The binder covers a largely nonpolar face of the β-sheet in a Velvet domain-containing protein from Coleophoma, along with the loops and a short helix around its rim. It is a 65-residue minibinder that lays two helices across this surface.

Target sequence: MLGLAVQPPVRARPGMALYPPPVATLSSNVDMFDELSRIWVVATLVQHNGDVVADRVTGSLSDSAHPMPRALSTHREQAYFCFPNLVIRCPGTYRLRITMMRMDNASHTASPVRVEEQVETVTITVADVECRQPKMTSAERSYLRALRSDGLNIPSPS

Starting binder: MDDFLEKIVEIASKLWKENEEIMKKYKKKSGGPKDNLEKYVRKAGEPLLERFDREIQELMREERN

Structure prediction before any mutation:
């Protein structure tokens, strides 16, 4: 089950990297370690009407499934996905849509890639004015702390 | 599934064969420590993800033009 452990900020400035970075998670009651290499995610920027806005976001728009560090493994979460360098270029009101795809190894002649799940983030209001960063929840801070301790290189807010 | 997402899925399908080659290298190390295999998969997969990301960004530019 695809979820969000860390939301992007509700307010951002154009041209500045989103902090905190969104972190998605994959939860399962079944050990998925041998399946993680077949799971990719992609982030797309959407307006409230659902329109995808292609030139308004830059950065790494995709990720593979990273095994959950032991510090977080007690939450049934098996993997995480992080988008650490997203920049929205234009003022506006957006959400990030995160789509999970699975590569099916069993069908060599059919479509090998399926869309499994989608989730959308909180609304991000992007404006040219100086914005105070909203506080992350304590749960989100603990999540990022655990990921950094596992070696995830997350840039500081700019 | 919208048309934009269908095109993303097509890009991923084209790159799937290379991902299978990475997985073959993972399976050849069966019986090795899991930490080493995780590091190998992450490093070997990074260029493929970068290609995927670039093709998605190009698709987004084409959809606007």
């Amino acid at each position: 089950m695809l979820g969000l452990a860390v939301q992007p900020p509700v307010r951002a400035r154009p041209g500045m990297a989103l902090y905190p970075p969104p972190v998605a998670t994959l939860s399962s009651n079944v050990d998925m370690f041998d399946e993680l290499s077949r799971i990719w995610v992609v982030a797309t920027l959407v307006q409230h009407n659902g329109d995808v806005v292609a030139d308004r976001v830059t950065g790494s728009l995709s990720d593979s499934a990273h095994p959950m560090p032991r510090a977080l493994s007690t939450h049934r979460e098996q993997a995480y996905f992080c988008f650490p360098n997203l920049v929205i270029r234009c003022p506006g009101t957006y959400r990030l849509r995160i789509t999970m795809m699975r590569m099916d190894n069993a069908s060599h002649t059919a479509s090998p890639v399926r869309v499994e799940e989608q989730v959308e983030t909180v609304t991000i209001t992007v404006a040219d004015v100086e914005c105070r960063q909203p506080k992350m929840t304590s749960a989100e801070r603990s999540y990022l702390r655990a990921l950094r301790s596992d070696g995830l290189n997350i840039p500081s807010p700019s | 599934m919208d048309d934009f997402l269908e095109k993303i899925v097509e890009i991923a399908s084209k790159l799937w064969k290379e991902n299978e080659e990475i997985m073959k290298k993972y399976k050849k190390k069966s019986g090795g420590p899991k930490d080493n295999l995780e590091k190998y998969v992450r490093k070997a997969g990074e260029p493929l993800l970068e290609r995927f990301d670039r093709e998605i960004q190009e698709l987004m530019r084409e959809e606007r033009n």

All structures and outcomes here are computed, and none is confirmed by experiment. Each candidate adds mutations to the parent sequence, the best design so far, and they are carried forward only if it comes out ahead.

## Candidate 1

Do I8F, E20N and D53Y bring a gain, a loss or no change in binding? A predicted loss. In the parent sequence, I8 rests on target V42 and M101, while D53 hydrogen-bonds to the target backbone at L61 and S62. Aromatic rings may fit these sites poorly, but the candidate cannot be placed reliably enough to tell.

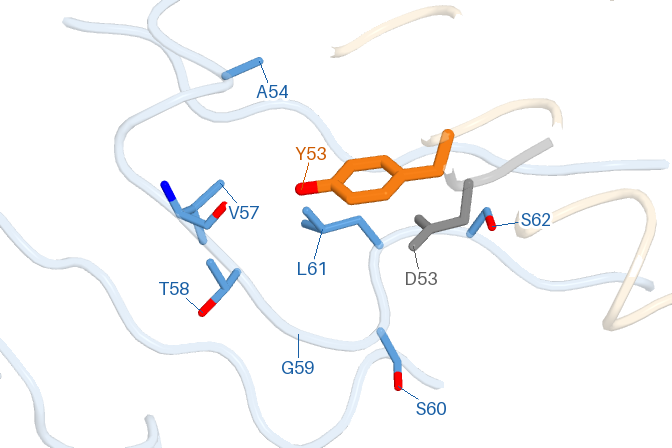
D53Y beside target S60, L61 and S62, with the old side chain gray, the new one orange and target residues blue. Dashes in these pictures mark polar contacts in a single prediction; the text counts only contacts that most of the models share.

## Candidate 2

Suppose F4W, I8Y and S13M are introduced: is binding predicted to drop? Yes, it is. The original residues lie against target T44 and V52, V42 and M101, and P112, respectively. Every replacement is larger, so crowding is plausible, though no dependable pose confirms it.

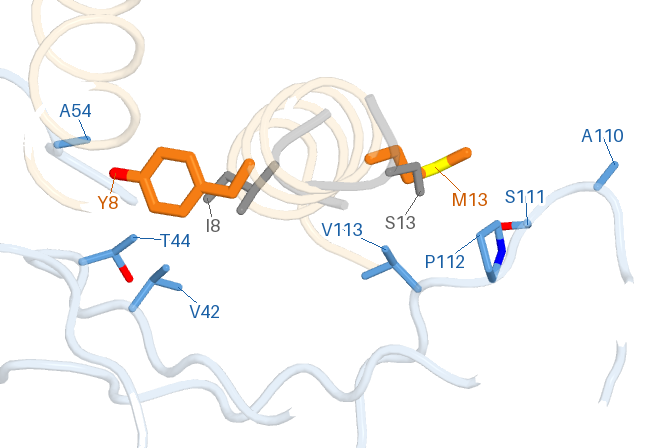
I8Y and S13M near target V42, T44 and P112.

## Candidate 3

After N19I, E20Q and R61K, does predicted binding go down? No, it stays about level. I19 reaches target W40, but binder L48 loses its contact with that ring, perhaps an even trade. Binder positions 20 and 61 only graze the target before and after.

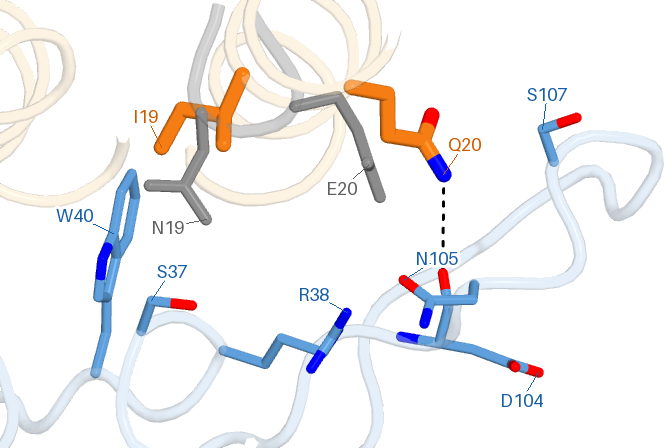
N19I and E20Q near target W40, D104 and N105.

## Candidate 4

Are A12K and L49F bad news for binding? Yes, the prediction is far worse. Binder A12 and L49 both flank target W40. Burying a lysine's charge or a bulky ring there could be costly, but the new contacts are too uncertain to read.

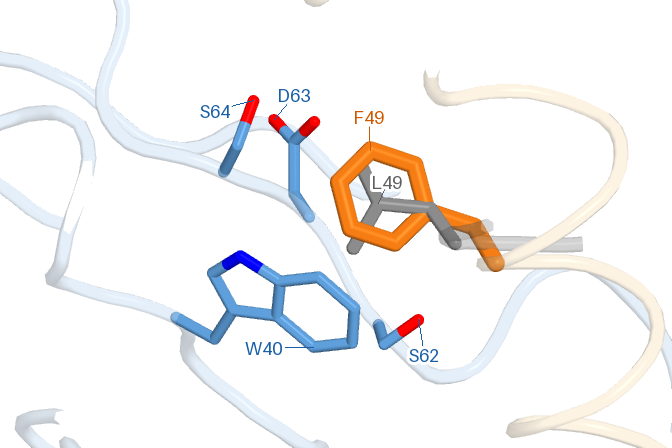
L49F beside target W40, D63 and S64.

## Candidate 5

How does the F52L, M60A and R64K variant stack up against the parent sequence? It is ahead on predicted binding, so all three mutations are kept.

F52 lay against target W40, S62 and M101, whereas L52 makes only glancing contact. A60 keeps target A54 and trades T44 and L61 for D55, which binder K64 merely brushes. Meanwhile, binder A12 takes over from I8 on target M101, and binder D53 gains a hydrogen bond to target S62. Smaller side chains may let the helices settle better.

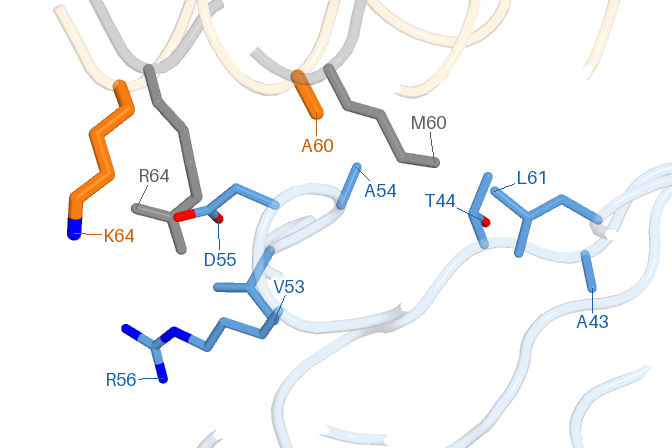
M60A and R64K near target T44, A54, D55 and L61.

## Candidate 6

Would you call D35S, R42K and A60Y a gain, a loss or neutral? They give a large predicted loss. K42 loses the arginine's hydrogen bond and packing with target H66, while binder position 35 stays off the interface. Y60 touches target A54 and D55 as alanine did, though its bulk may sit awkwardly.

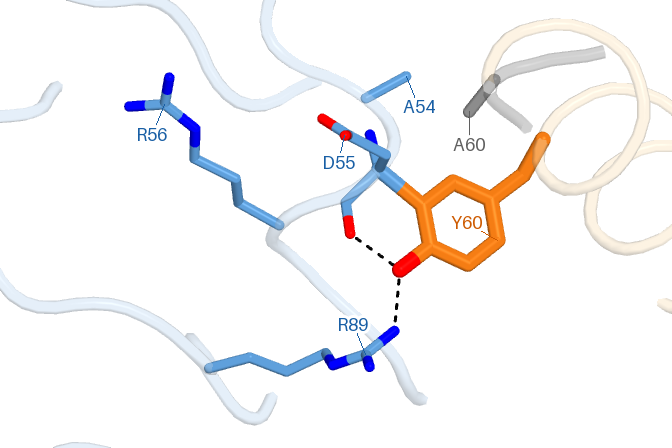
A60Y beside target A54 and D55.

## Candidate 7

If L5Y, E20A and I56V go in, is binding expected to fall? Yes, it is. Y5 exchanges packing on target T99 and V115 for hydrogen bonds to T44 and R97, and binder D2 loses its salt bridge to that arginine. The shorter V56 no longer reaches target L61. The new hydrogen bonds apparently do not repay these losses.

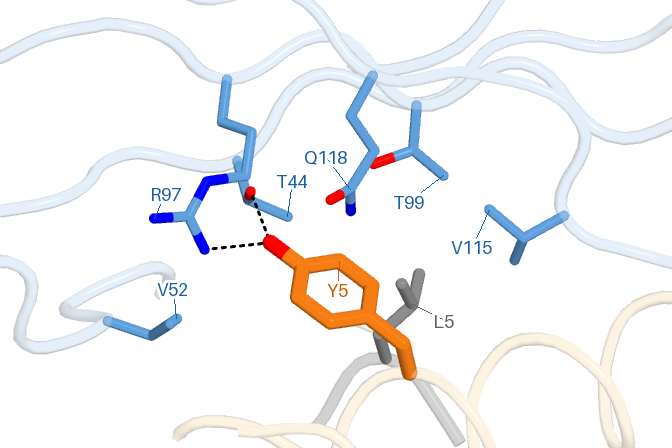
L5Y among target T44, R97, T99 and V115.

## Candidate 8

Does modelled binding go down after V41L and D53Y? Yes, it goes down. L41 meets target S37 just as valine did. Y53 leans on target L61 but gives up the aspartate's hydrogen bonds to L61 and S62. That is the likelier cause, since backbone groups need polar partners when covered.

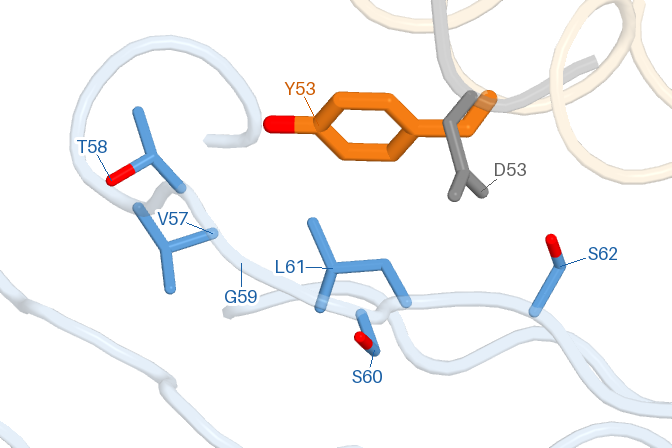
D53Y against target S60, L61 and S62.

## Candidate 9

Do A12L and D53F spell trouble for binding? Yes, the predicted decline is steep. F53 touches target G59, but its ring cannot replace the aspartate's hydrogen bonds. L12 keeps target W40 and M101 and adds V113, although its extra bulk could also contribute to the decline.

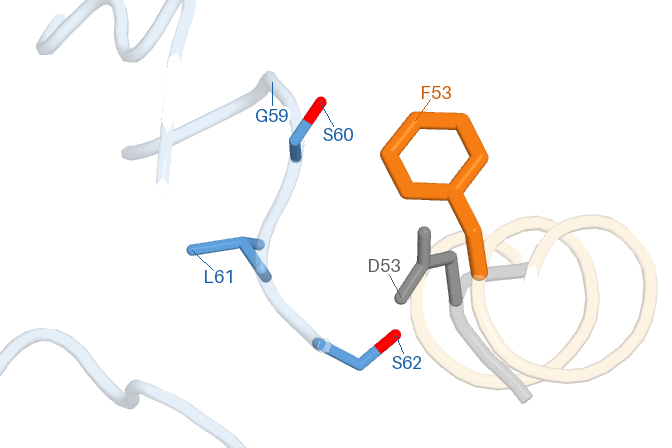
D53F near target G59, L61 and S62.

## Candidate 10

Where do L52E, I56V and A60S leave this candidate relative to the parent sequence? Far behind on predicted binding, with no trustworthy pose. L52 sat near target W40 and V42, a nonpolar setting likely to disfavor glutamate. Changing I56, on target L61, and A60, on target A54 and D55, may add to the cost.

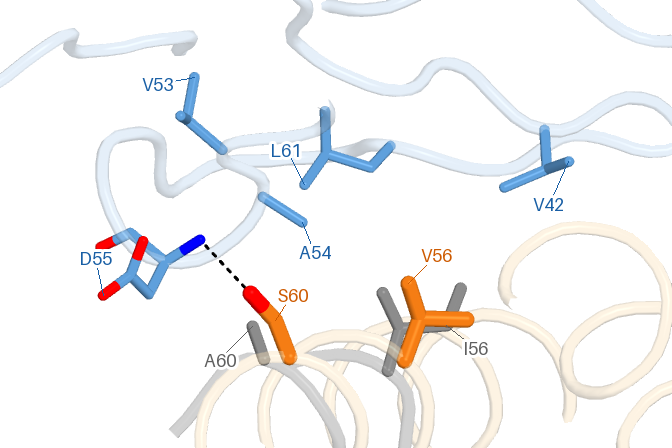
I56V and A60S near target V42, A54, D55 and L61.

## Candidate 11

Is the pairing of F4Y and E38S a gain, a loss or neutral? Roughly neutral, as computed. Y4 retains the ring's contacts with target T44, V52 and A54, suggesting room for a hydroxyl. S38 stays on target F33 and touches P67, but loses a hydrogen bond to the target's S37 backbone.

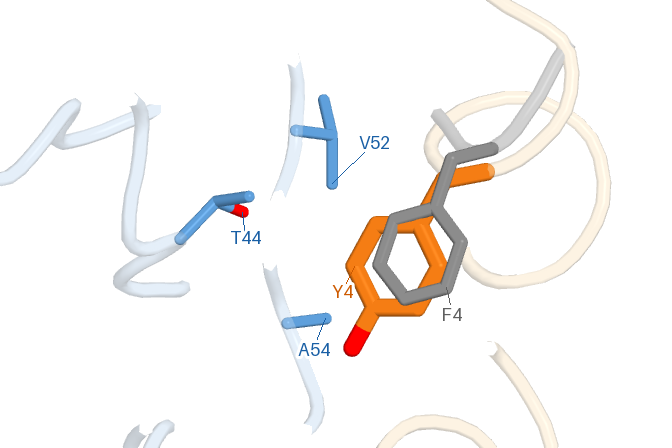
F4Y against target T44, V52 and A54.

## Candidate 12

Assume P47K and Q57L are made: is binding predicted to drop? No, it is predicted to rise, and both join the parent sequence. Q57 only skimmed target G59 and L61, whereas leucine settles against T58 and L61, plausibly burying more nonpolar surface. Binder position 47 makes no lasting contact, but removing a proline may steady its helix.

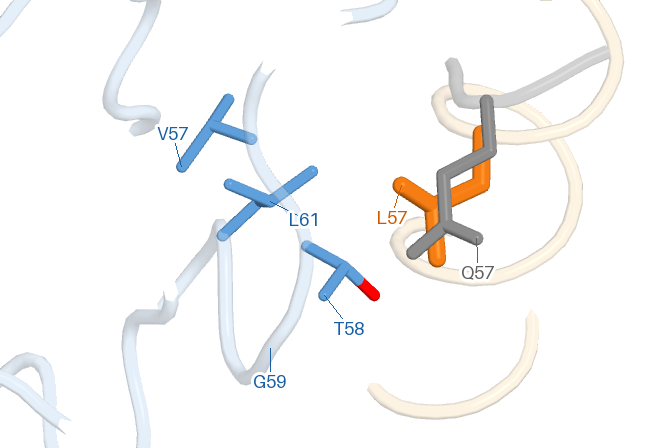
Q57L beside target T58, G59 and L61.

## Candidate 13

After L5F, E20V and L57Q, does predicted binding weaken? Yes, it weakens. F5 adds target V115 and V20 reaches target S107, but binder W16 loses its contact with target N105. Q57 swaps leucine's packing for a hydrogen bond to the target's G59 backbone. This fits a preference for leucine there without isolating it.

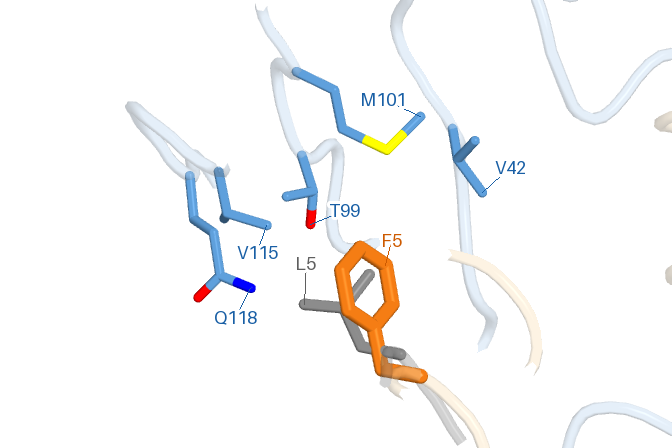
L5F near target T99 and V115.

## Candidate 14

Are E38R, G45V and D53N bad news for binding? No, the prediction is good news, and all three enter the parent sequence.

Binder positions 38 and 45 had no lasting contact. Now the arginine lies on target F33 and forms a salt bridge with D34, while the valine adds nonpolar packing against target W40. N53 remains a compact polar partner for the target backbone, bonding to G59 and L61 instead of L61 and S62. Any of these changes could contribute.

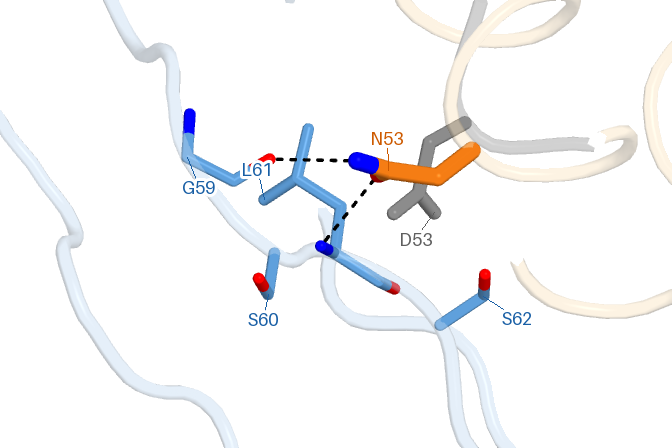
D53N along target G59, S60, L61 and S62.

## Candidate 15

How does the K17T, L52I and I56L variant compare with the parent sequence? Its predicted binding is far behind. T17 loosens its hold on target P112, I52 keeps target W40 but loses S62, and L56 adds target L61. Binder W16 and V45 both lose W40, so even swaps between isomers may disturb the packing around that ring.

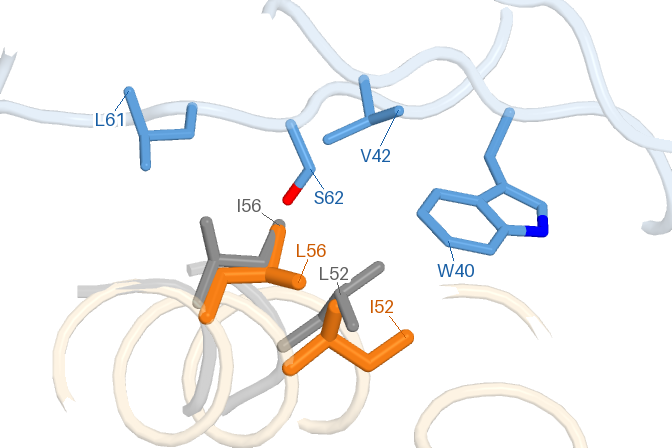
L52I and I56L near target W40, V42, L61 and S62.

## Candidate 16

Should S13A and L49I count as a gain, a loss or neutral? About neutral in the prediction. A13 still touches target P112, and I49 preserves leucine's contacts with target W40, S62, D63 and S64. Neither mutation is kept.

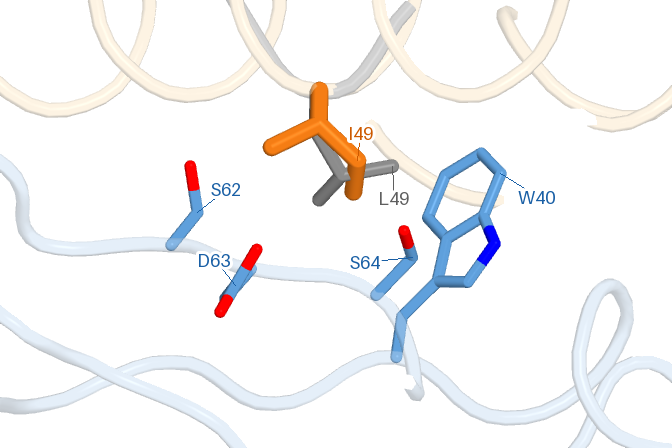
L49I beside target W40, S62, D63 and S64.

## Candidate 17

With S13N, N53D and A60I introduced, is binding expected to drop? Yes, sharply. D53 hydrogen-bonds to target S62 but lacks the asparagine's bonds to the G59 and L61 backbone. N13 shifts from target P112 to S111 and V113, and I60 brings more bulk against target A54 and D55. Their separate effects cannot be untangled.

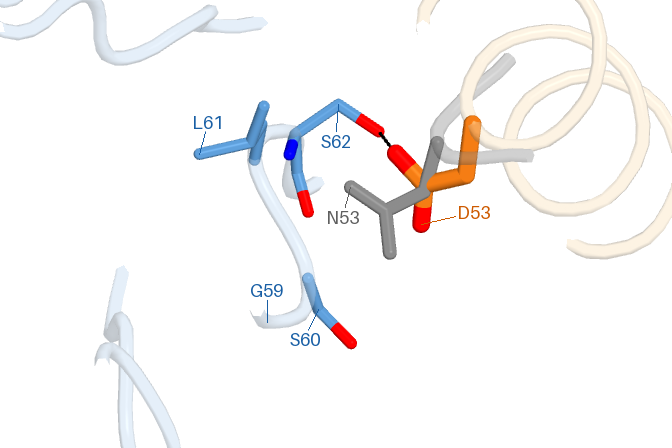
N53D near target G59, L61 and S62.

## The resulting design

Candidate 14 is the best overall, with a confidently modelled interface and predicted binding far better than at the start. It carries E38R, G45V, P47K, F52L, D53N, Q57L, M60A and R64K.

Final binder: MDDFLEKIVEIASKLWKENEEIMKKYKKKSGGPKDNLRKYVRKAVEKLLERLNREILELAREEKN

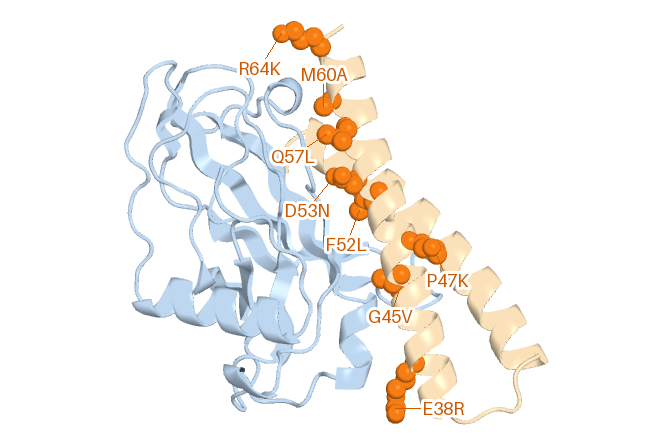
The final complex, with the target pale blue, the binder pale orange and side chains that differ from the start as orange spheres.

The predictions favor a closely fitted nonpolar cluster around target W40, supplied by binder A12, L15, W16, V45, L48, L49 and L52. Binder F4, L5, I8, V9 and I56 extend this cover across the sheet, and L57 rests on target T58 and L61.

They also favor a compact polar residue at binder position 53 to pair with the target backbone. At the rim, binder D2, R38 and K64 meet opposite charges on target R97, D34 and D55, respectively.

Tyrosine at binder position 4, alanine at 13 and isoleucine at 49 appear tolerated. The predictions argue against aromatics at 5, 8 or 53, larger residues at 12, and the replacements tried for L52, I56 and A60, even conservative ones. Because mutations always come in groups here, each preference remains an inference.